Interviewer: The target is a restriction endonuclease from Pseudomonas, possibly just one domain of it: MPSSVARARAYAFYRQEGRCYYCDYPMYVTSPRKYAQLYGCSRQQALQMQCTAEHLVAKCEGGSNRPSNIAAACKVCNVRRHQGKVALPPQAYRELVQSKVMEGRWHPFRLAGSVVQP

The starting nanobody, numbered sequentially like the target, is: QVQLVESGGGLVQAGGSLRLSCAASRRTLSGGIVAWFRQAPGKEREFVAKISWSGGFTTYGDSVKGRFTISRDKGKNTVYLQMDSLKPEDTAVYYCAAGRFGGPAYLPESYDYWGQGTQVTVSS

The two are predicted to dock like this:
Amino acid sequence: MPSSVARARAYAFYRQEGRCYYCDYPMYVTSPRKYAQLYGCSRQQALQMQCTAEHLVAKCEGGSNRPSNIAAACKVCNVRRHQGKVALPPQAYRELVQSKVMEGRWHPFRLAGSVVQP
Amino acid sequence: QVQLVESGGGLVQAGGSLRLSCAASRRTLSGGIVAWFRQAPGKEREFVAKISWSGGFTTYGDSVKGRFTISRDKGKNTVYLQMDSLKPEDTAVYYCAAGRFGGPAYLPESYDYWGQGTQVTVSS
Repeated sequence: MPSSVARARAYAFYRQEGRCYYCDYPMYVTSPRKYAQLYGCSRQQALQMQCTAEHLVAKCEGGSNRPSNIAAACKVCNVRRHQGKVALPPQAYRELVQSKVMEGRWHPFRLAGSVVQP
Repeated sequence: QVQLVESGGGLVQAGGSLRLSCAASRRTLSGGIVAWFRQAPGKEREFVAKISWSGGFTTYGDSVKGRFTISRDKGKNTVYLQMDSLKPEDTAVYYCAAGRFGGPAYLPESYDYWGQGTQVTVSS
């Protein structure tokens, strides 16, 4: 059976319509190859967009594995939030990420076809 | 392909309000970003506001912050621009644009689809 964290991430992915909690880019769960084909990016770029479980309150700060504390975030956003000594609170980090996305300085690539979906 | 159709423009007195609509046709908006730009005669297109379709993240140009509000209704496949406290310098043709993720959202070249525009005239 999948872990409680994996189930919470899957539920978050569904609620978020497959979009990253922070940057709002589409993510993949299982196939970076299909992602690259759908969005017209390289396999290397697609690998950055893997859906991960994001603890809104970090486990080391007492955060739970319950669905209320788990968001779906792309690998880049999850990793970058936790690289420093202290992670920004989720809302502050969303604002930071969105300011960088607005400037085109968060992900080094653009995704084709992201406006039109089946 | 997406076709964008703006509506809601018109003549209004300074201090008044208008609500612009941008309806997508042929296909559903399901991802990416939608923005409003405006262009006054003899000027370049100016970024007004942006909303991300799924997450609803908004950003505003400095000249309109606090007066304009961008929103979307997923059920109607429509983006809105509520314009309050209008000034004569807000007079312009307003364009709706839709684009993919990536690239600076304030630049027109970041957008793949454009509407025909709707005229907003603010008289003193």

Designer: Every structure and binding outcome here is computed rather than measured.

Interviewer: The binder's Ala105, in CDR3, rests against target Met102, with a hydrogen bond between their backbones. Does Ala105Asn push predicted affinity up or down?

Designer: Up, so this design becomes the parent. Asparagine keeps both interactions, and the binder's Val2 gains contact with target Val116. The larger side chain may fill the space better, though its contacts look unchanged.

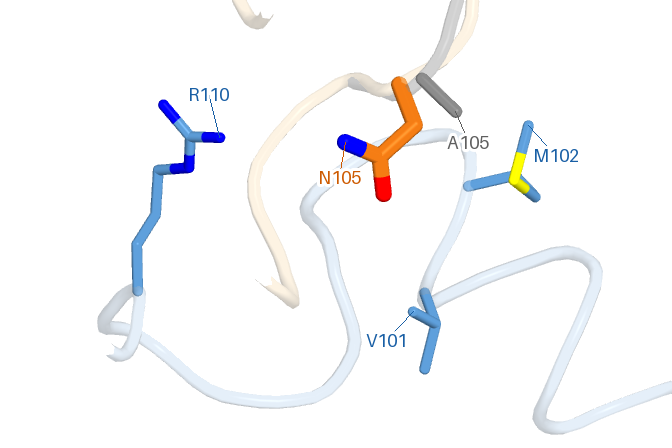
Ala105Asn near target Val101, Met102 and Arg110, with the old side chain gray, the new one orange and target residues blue. Dashes in these pictures mark polar contacts in a single prediction; the text counts only contacts that most of the models share.

Interviewer: Its neighbor Tyr106 lies against target Met102 and Glu103. Is binding predicted to be better with Tyr106Ser?

Designer: No, worse. The model cannot place this design reliably. Serine is probably too small to cover the surface that the ring covers.

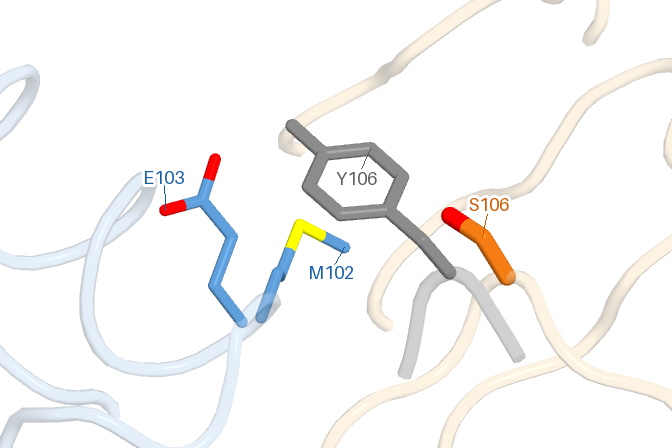
Tyr106Ser beside target Met102 and Glu103.

Interviewer: In CDR2, Gly55 only grazes target Asp24. Would swapping the parent for Gly55Glu improve our hit?

Designer: No, it's a large predicted setback, with no dependable pose. A negative charge placed next to that aspartate would probably be repelled.

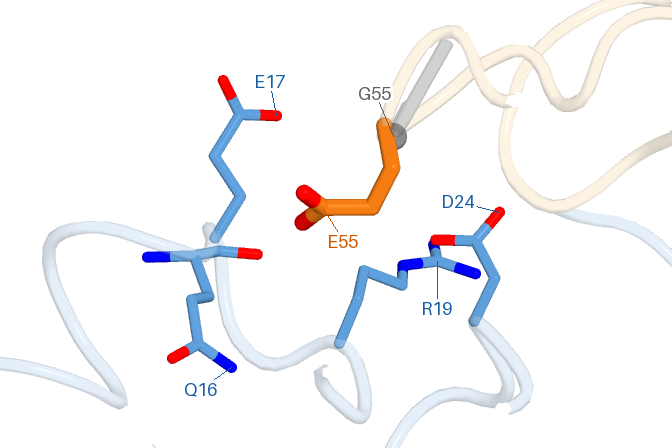
Gly55Glu laid onto the parent's pose, near target Gln16, Glu17, Arg19 and Asp24.

Interviewer: CDR3's Gly103 brushes target Val101, Met102, Gly104 and Arg110. Which direction does computed binding move with Gly103Lys?

Designer: Sharply downward, and the pose becomes uncertain. Lysine may crowd a tight spot while bringing positive charge near target Arg110.

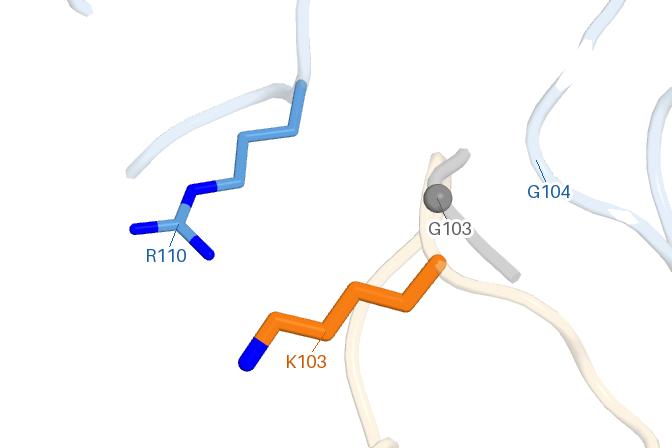
Gly103Lys near target Gly104 and Arg110.

Interviewer: Phe57, in CDR2, leans on target Asp24, Arg94 and Gln98. Would you expect Phe57Gly to help the binder engage?

Designer: No, predicted engagement seems unaffected, so the parent stays. Only a faint contact with target Arg94 remains, and the binder's Val2 leaves target Val116. The ring apparently contributes less than its contacts suggest.

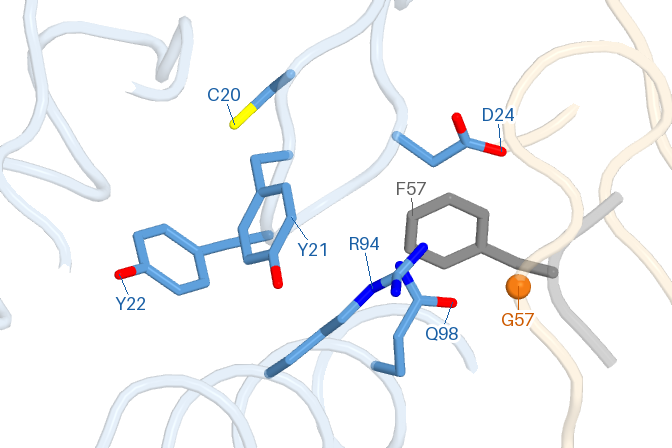
Phe57Gly with target residues including Asp24, Arg94 and Gln98.

Interviewer: The parent's Asn105 has side-chain contact and a backbone hydrogen bond with target Met102. Does Asn105Ile raise or lower modelled affinity?

Designer: It lowers it greatly, leaving no trustworthy pose. Isoleucine branches right beside the backbone, which may obstruct that hydrogen bond.

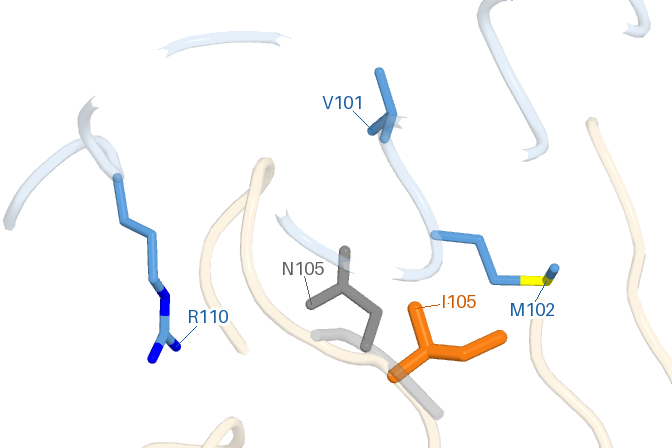
Asn105Ile near target Val101, Met102 and Arg110.

Interviewer: Arg27, in CDR1, just reaches target Val116. Does the nanobody bind better in the model with Arg27Pro?

Designer: No, about the same, and the parent stands. Proline makes no consistent target contact, so this arginine seems dispensable.

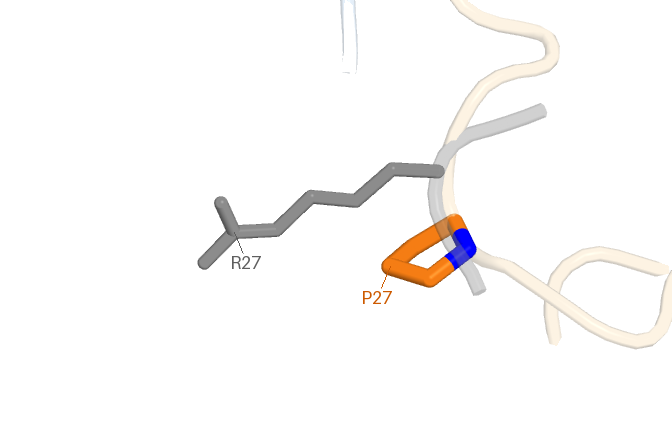
Arg27Pro with the parent laid onto the new pose and no target residue close enough to draw.

Interviewer: Asn105 still sits against target Met102, bonded backbone to backbone. Would Asn105Met improve on the parent?

Designer: Yes, it's a large predicted improvement and our new parent. Methionine keeps the backbone bond and nestles against both Val101 and Met102 of the target, although the binder's Val2 loses target Val116. A flexible, unbranched hydrophobic chain probably reaches this greasy patch without the crowding that isoleucine may cause.

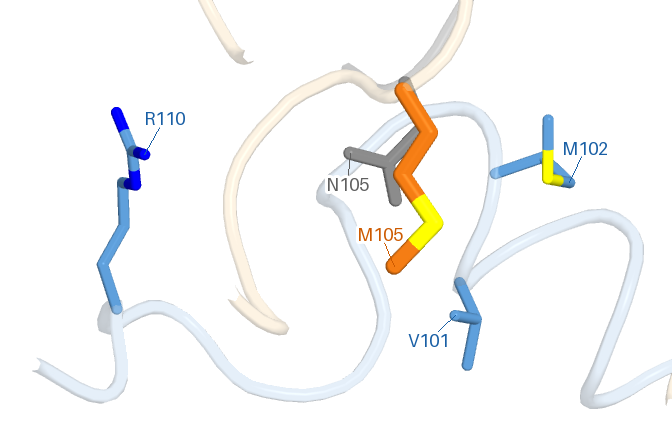
Asn105Met near target Val101, Met102 and Arg110.

Interviewer: In this parent, Tyr106 rests on target Met102. Which way does predicted binding go with Tyr106His?

Designer: Nowhere; it stays flat, so we keep tyrosine. Histidine meets target Met102 only lightly, while the binder's Val2 and Arg27 gain contact with target Val116, and its Thr28 forms a backbone bond with target Gln117. Another flat ring seems an adequate substitute.

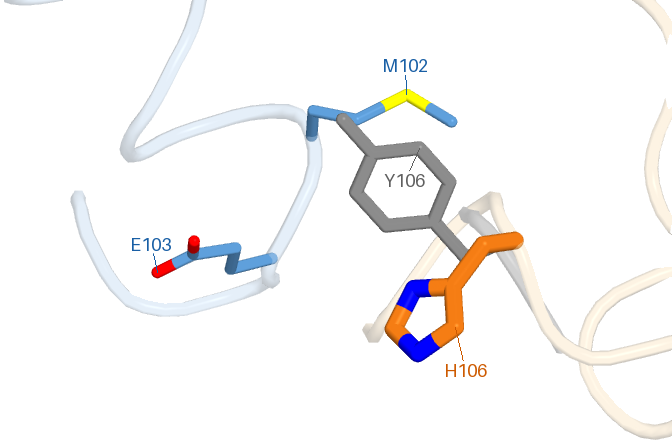
Tyr106His beside target Met102 and Glu103.

Interviewer: CDR1's Ser30 skims target Ser114, Val116 and Gln117. Should Ser30Asn help engagement?

Designer: No effect is predicted, and serine stays. Asparagine makes similarly light contacts with target Ser114, Val115 and Gln117, suggesting that either small polar residue fits.

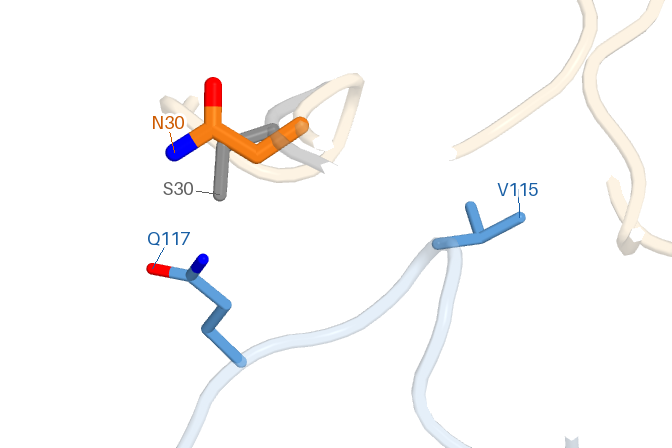
Ser30Asn near target Val115 and Gln117.

Interviewer: Ser54, in CDR2, hydrogen-bonds to target Glu17 and lies against target Arg19. Does Ser54Glu send computed affinity up or down?

Designer: Far down. Glutamate still touches target Arg19, but the hydrogen bond gives way to a negative charge beside target Glu17, the likely culprit. The binder's Phe101 also loses its backbone bond to target Leu111.

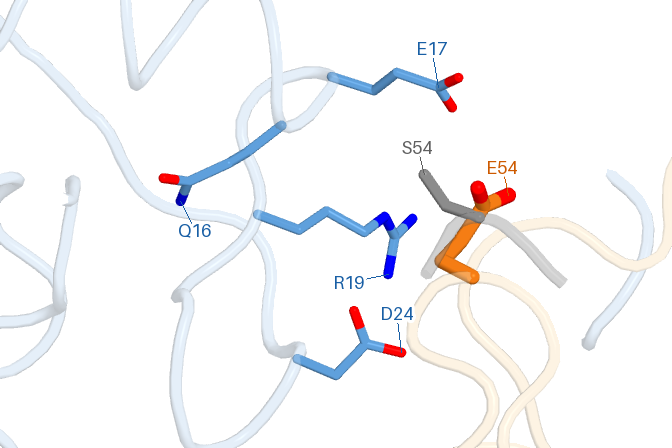
Ser54Glu near target Gln16, Glu17, Arg19 and Asp24.

Interviewer: Gly31, in CDR1, lightly touches target Arg19, Ser114 and Val115. Is predicted binding better with Gly31Arg?

Designer: No, worse. The pose shifts, leaving the arginine just grazing target Tyr14 and Glu17. Its bulk, or its charge near target Arg19, may push the loop aside.

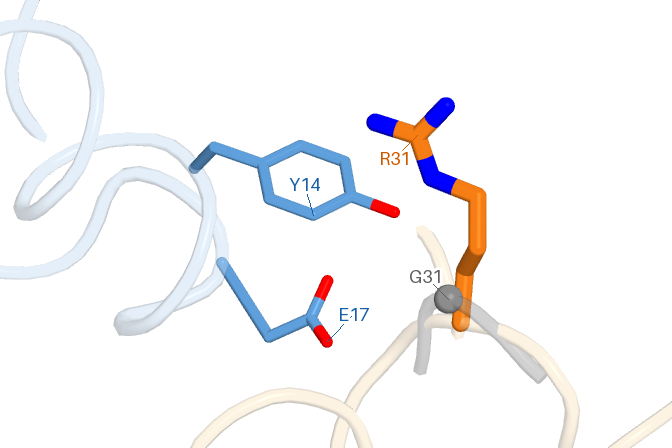
Gly31Arg near target Tyr14 and Glu17, with the parent laid onto the new pose.

Interviewer: CDR2's Ser52 hydrogen-bonds to target Asp24. Would trading the parent for Ser52His improve our hit?

Designer: No, the prediction is a major setback, with no settled pose. A ring probably cannot fit where the small hydroxyl meets the aspartate.

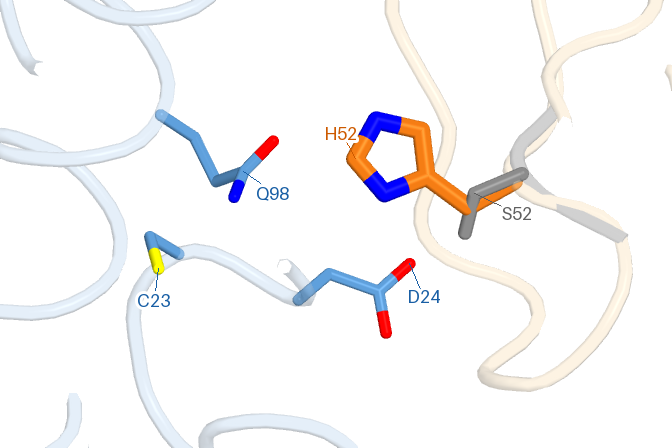
Ser52His laid onto the parent's pose, near target Cys23, Asp24 and Gln98.

Interviewer: Back in CDR3, Tyr106 lies on target Met102. Where does modelled binding move with Tyr106Ile?

Designer: Steeply downward. Isoleucine still contacts that methionine, but the binder's Lys50 loses its hydrogen bond to target Gln98. Given the serine and histidine results, a ring's shape seems to matter more here than hydrophobicity alone.

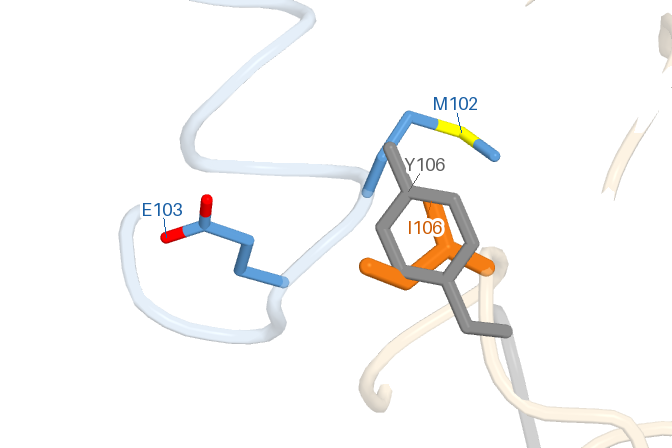
Tyr106Ile beside target Met102 and Glu103.

Interviewer: Phe101, also in CDR3, presses against target Asp24, Tyr25 and Leu111, and its backbone bonds to target Leu111 and Ser114. Would you expect Phe101Thr to help?

Designer: No, it's expected to hinder engagement severely. The binder adopts a different pose, with threonine against target Glu17. The phenyl ring probably anchors the loop between those target segments.

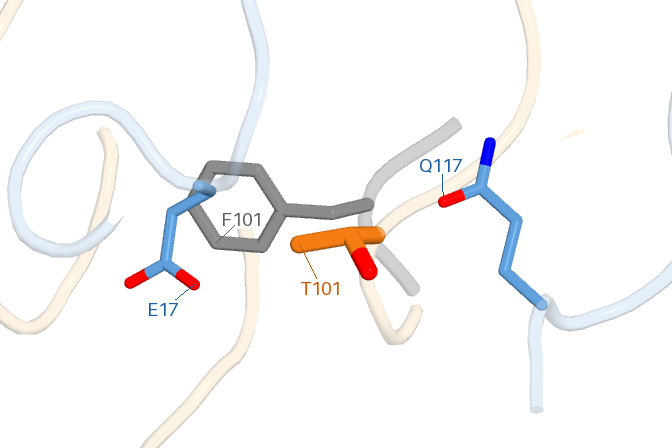
Phe101Thr near target Glu17 and Gln117, with the parent laid onto the new pose.

Interviewer: CDR2's Gly55 still makes only slight contact with target Asp24. Does Gly55Gln move predicted affinity up or down?

Designer: Up, making this design the parent. Glutamine fits against target Arg19 and Asp24, hydrogen-bonding to that aspartate and to the backbone of target Cys20. The binder's Val2, Arg27 and Thr28 also gain contacts with the target's tail. Glutamine has glutamate's reach, but its neutral amide can donate hydrogen bonds, which likely explains their different outcomes.

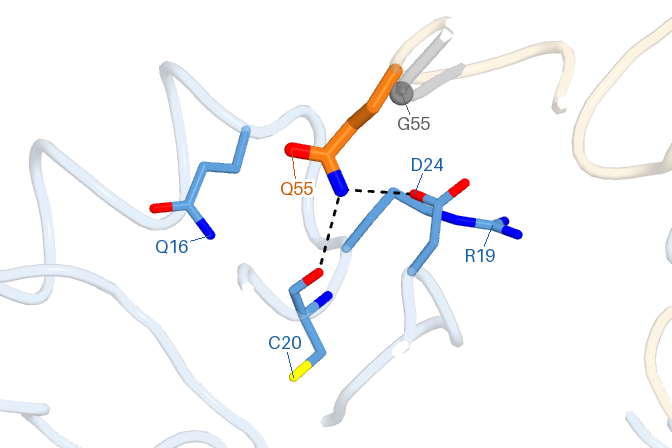
Gly55Gln near target Gln16, Arg19, Cys20 and Asp24.

Interviewer: So Gln55 bridges target Arg19, Cys20 and Asp24. Is computed binding better with Gln55Asn?

Designer: No, far worse. Of those contacts, asparagine keeps only the hydrogen bond to target Asp24, and the binder's Thr28 and Ser30 lose backbone bonds to the target's tail. One carbon shorter, it probably cannot span the site.

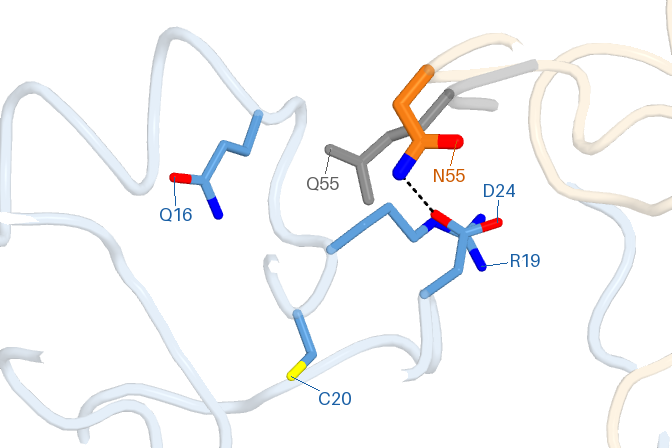
Gln55Asn near target Gln16, Arg19, Cys20 and Asp24.

Interviewer: Which design comes out best overall?

Designer: The one carrying Gly55Gln and Ala105Met, the latter reached through asparagine. It has a confidently modelled interface and is predicted to bind far better than the start: QVQLVESGGGLVQAGGSLRLSCAASRRTLSGGIVAWFRQAPGKEREFVAKISWSQGFTTYGDSVKGRFTISRDKGKNTVYLQMDSLKPEDTAVYYCAAGRFGGPMYLPESYDYWGQGTQVTVSS

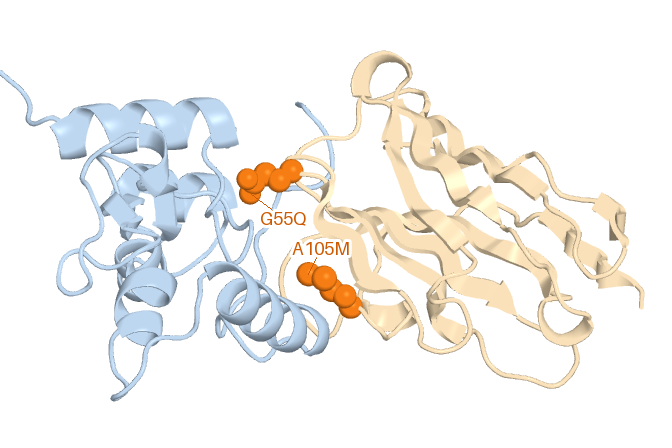
The final complex, with the target pale blue, the binder pale orange and side chains that differ from the start as orange spheres.

Interviewer: What does this target want from a binder?

Designer: In CDR3, the predictions favor methionine at 105 against target Val101 and Met102, a ring such as tyrosine or histidine at 106, and Phe101 against target Tyr25 and Leu111. In CDR2, they favor small hydrogen-bonding serines at 52 and 54, facing target Asp24 and Glu17, and glutamine's long neutral amide at 55. Binder positions 27, 30 and 57 tolerate the replacements tried.

They disfavor negative charge at binder positions 54 and 55, a shorter amide at 55, a bulky ring at 52, isoleucine at 105, and loss of the ring at 101 or 106. The binder's Gly31 and Gly103 are best left small, since a long, positive side chain at either weakens predicted binding.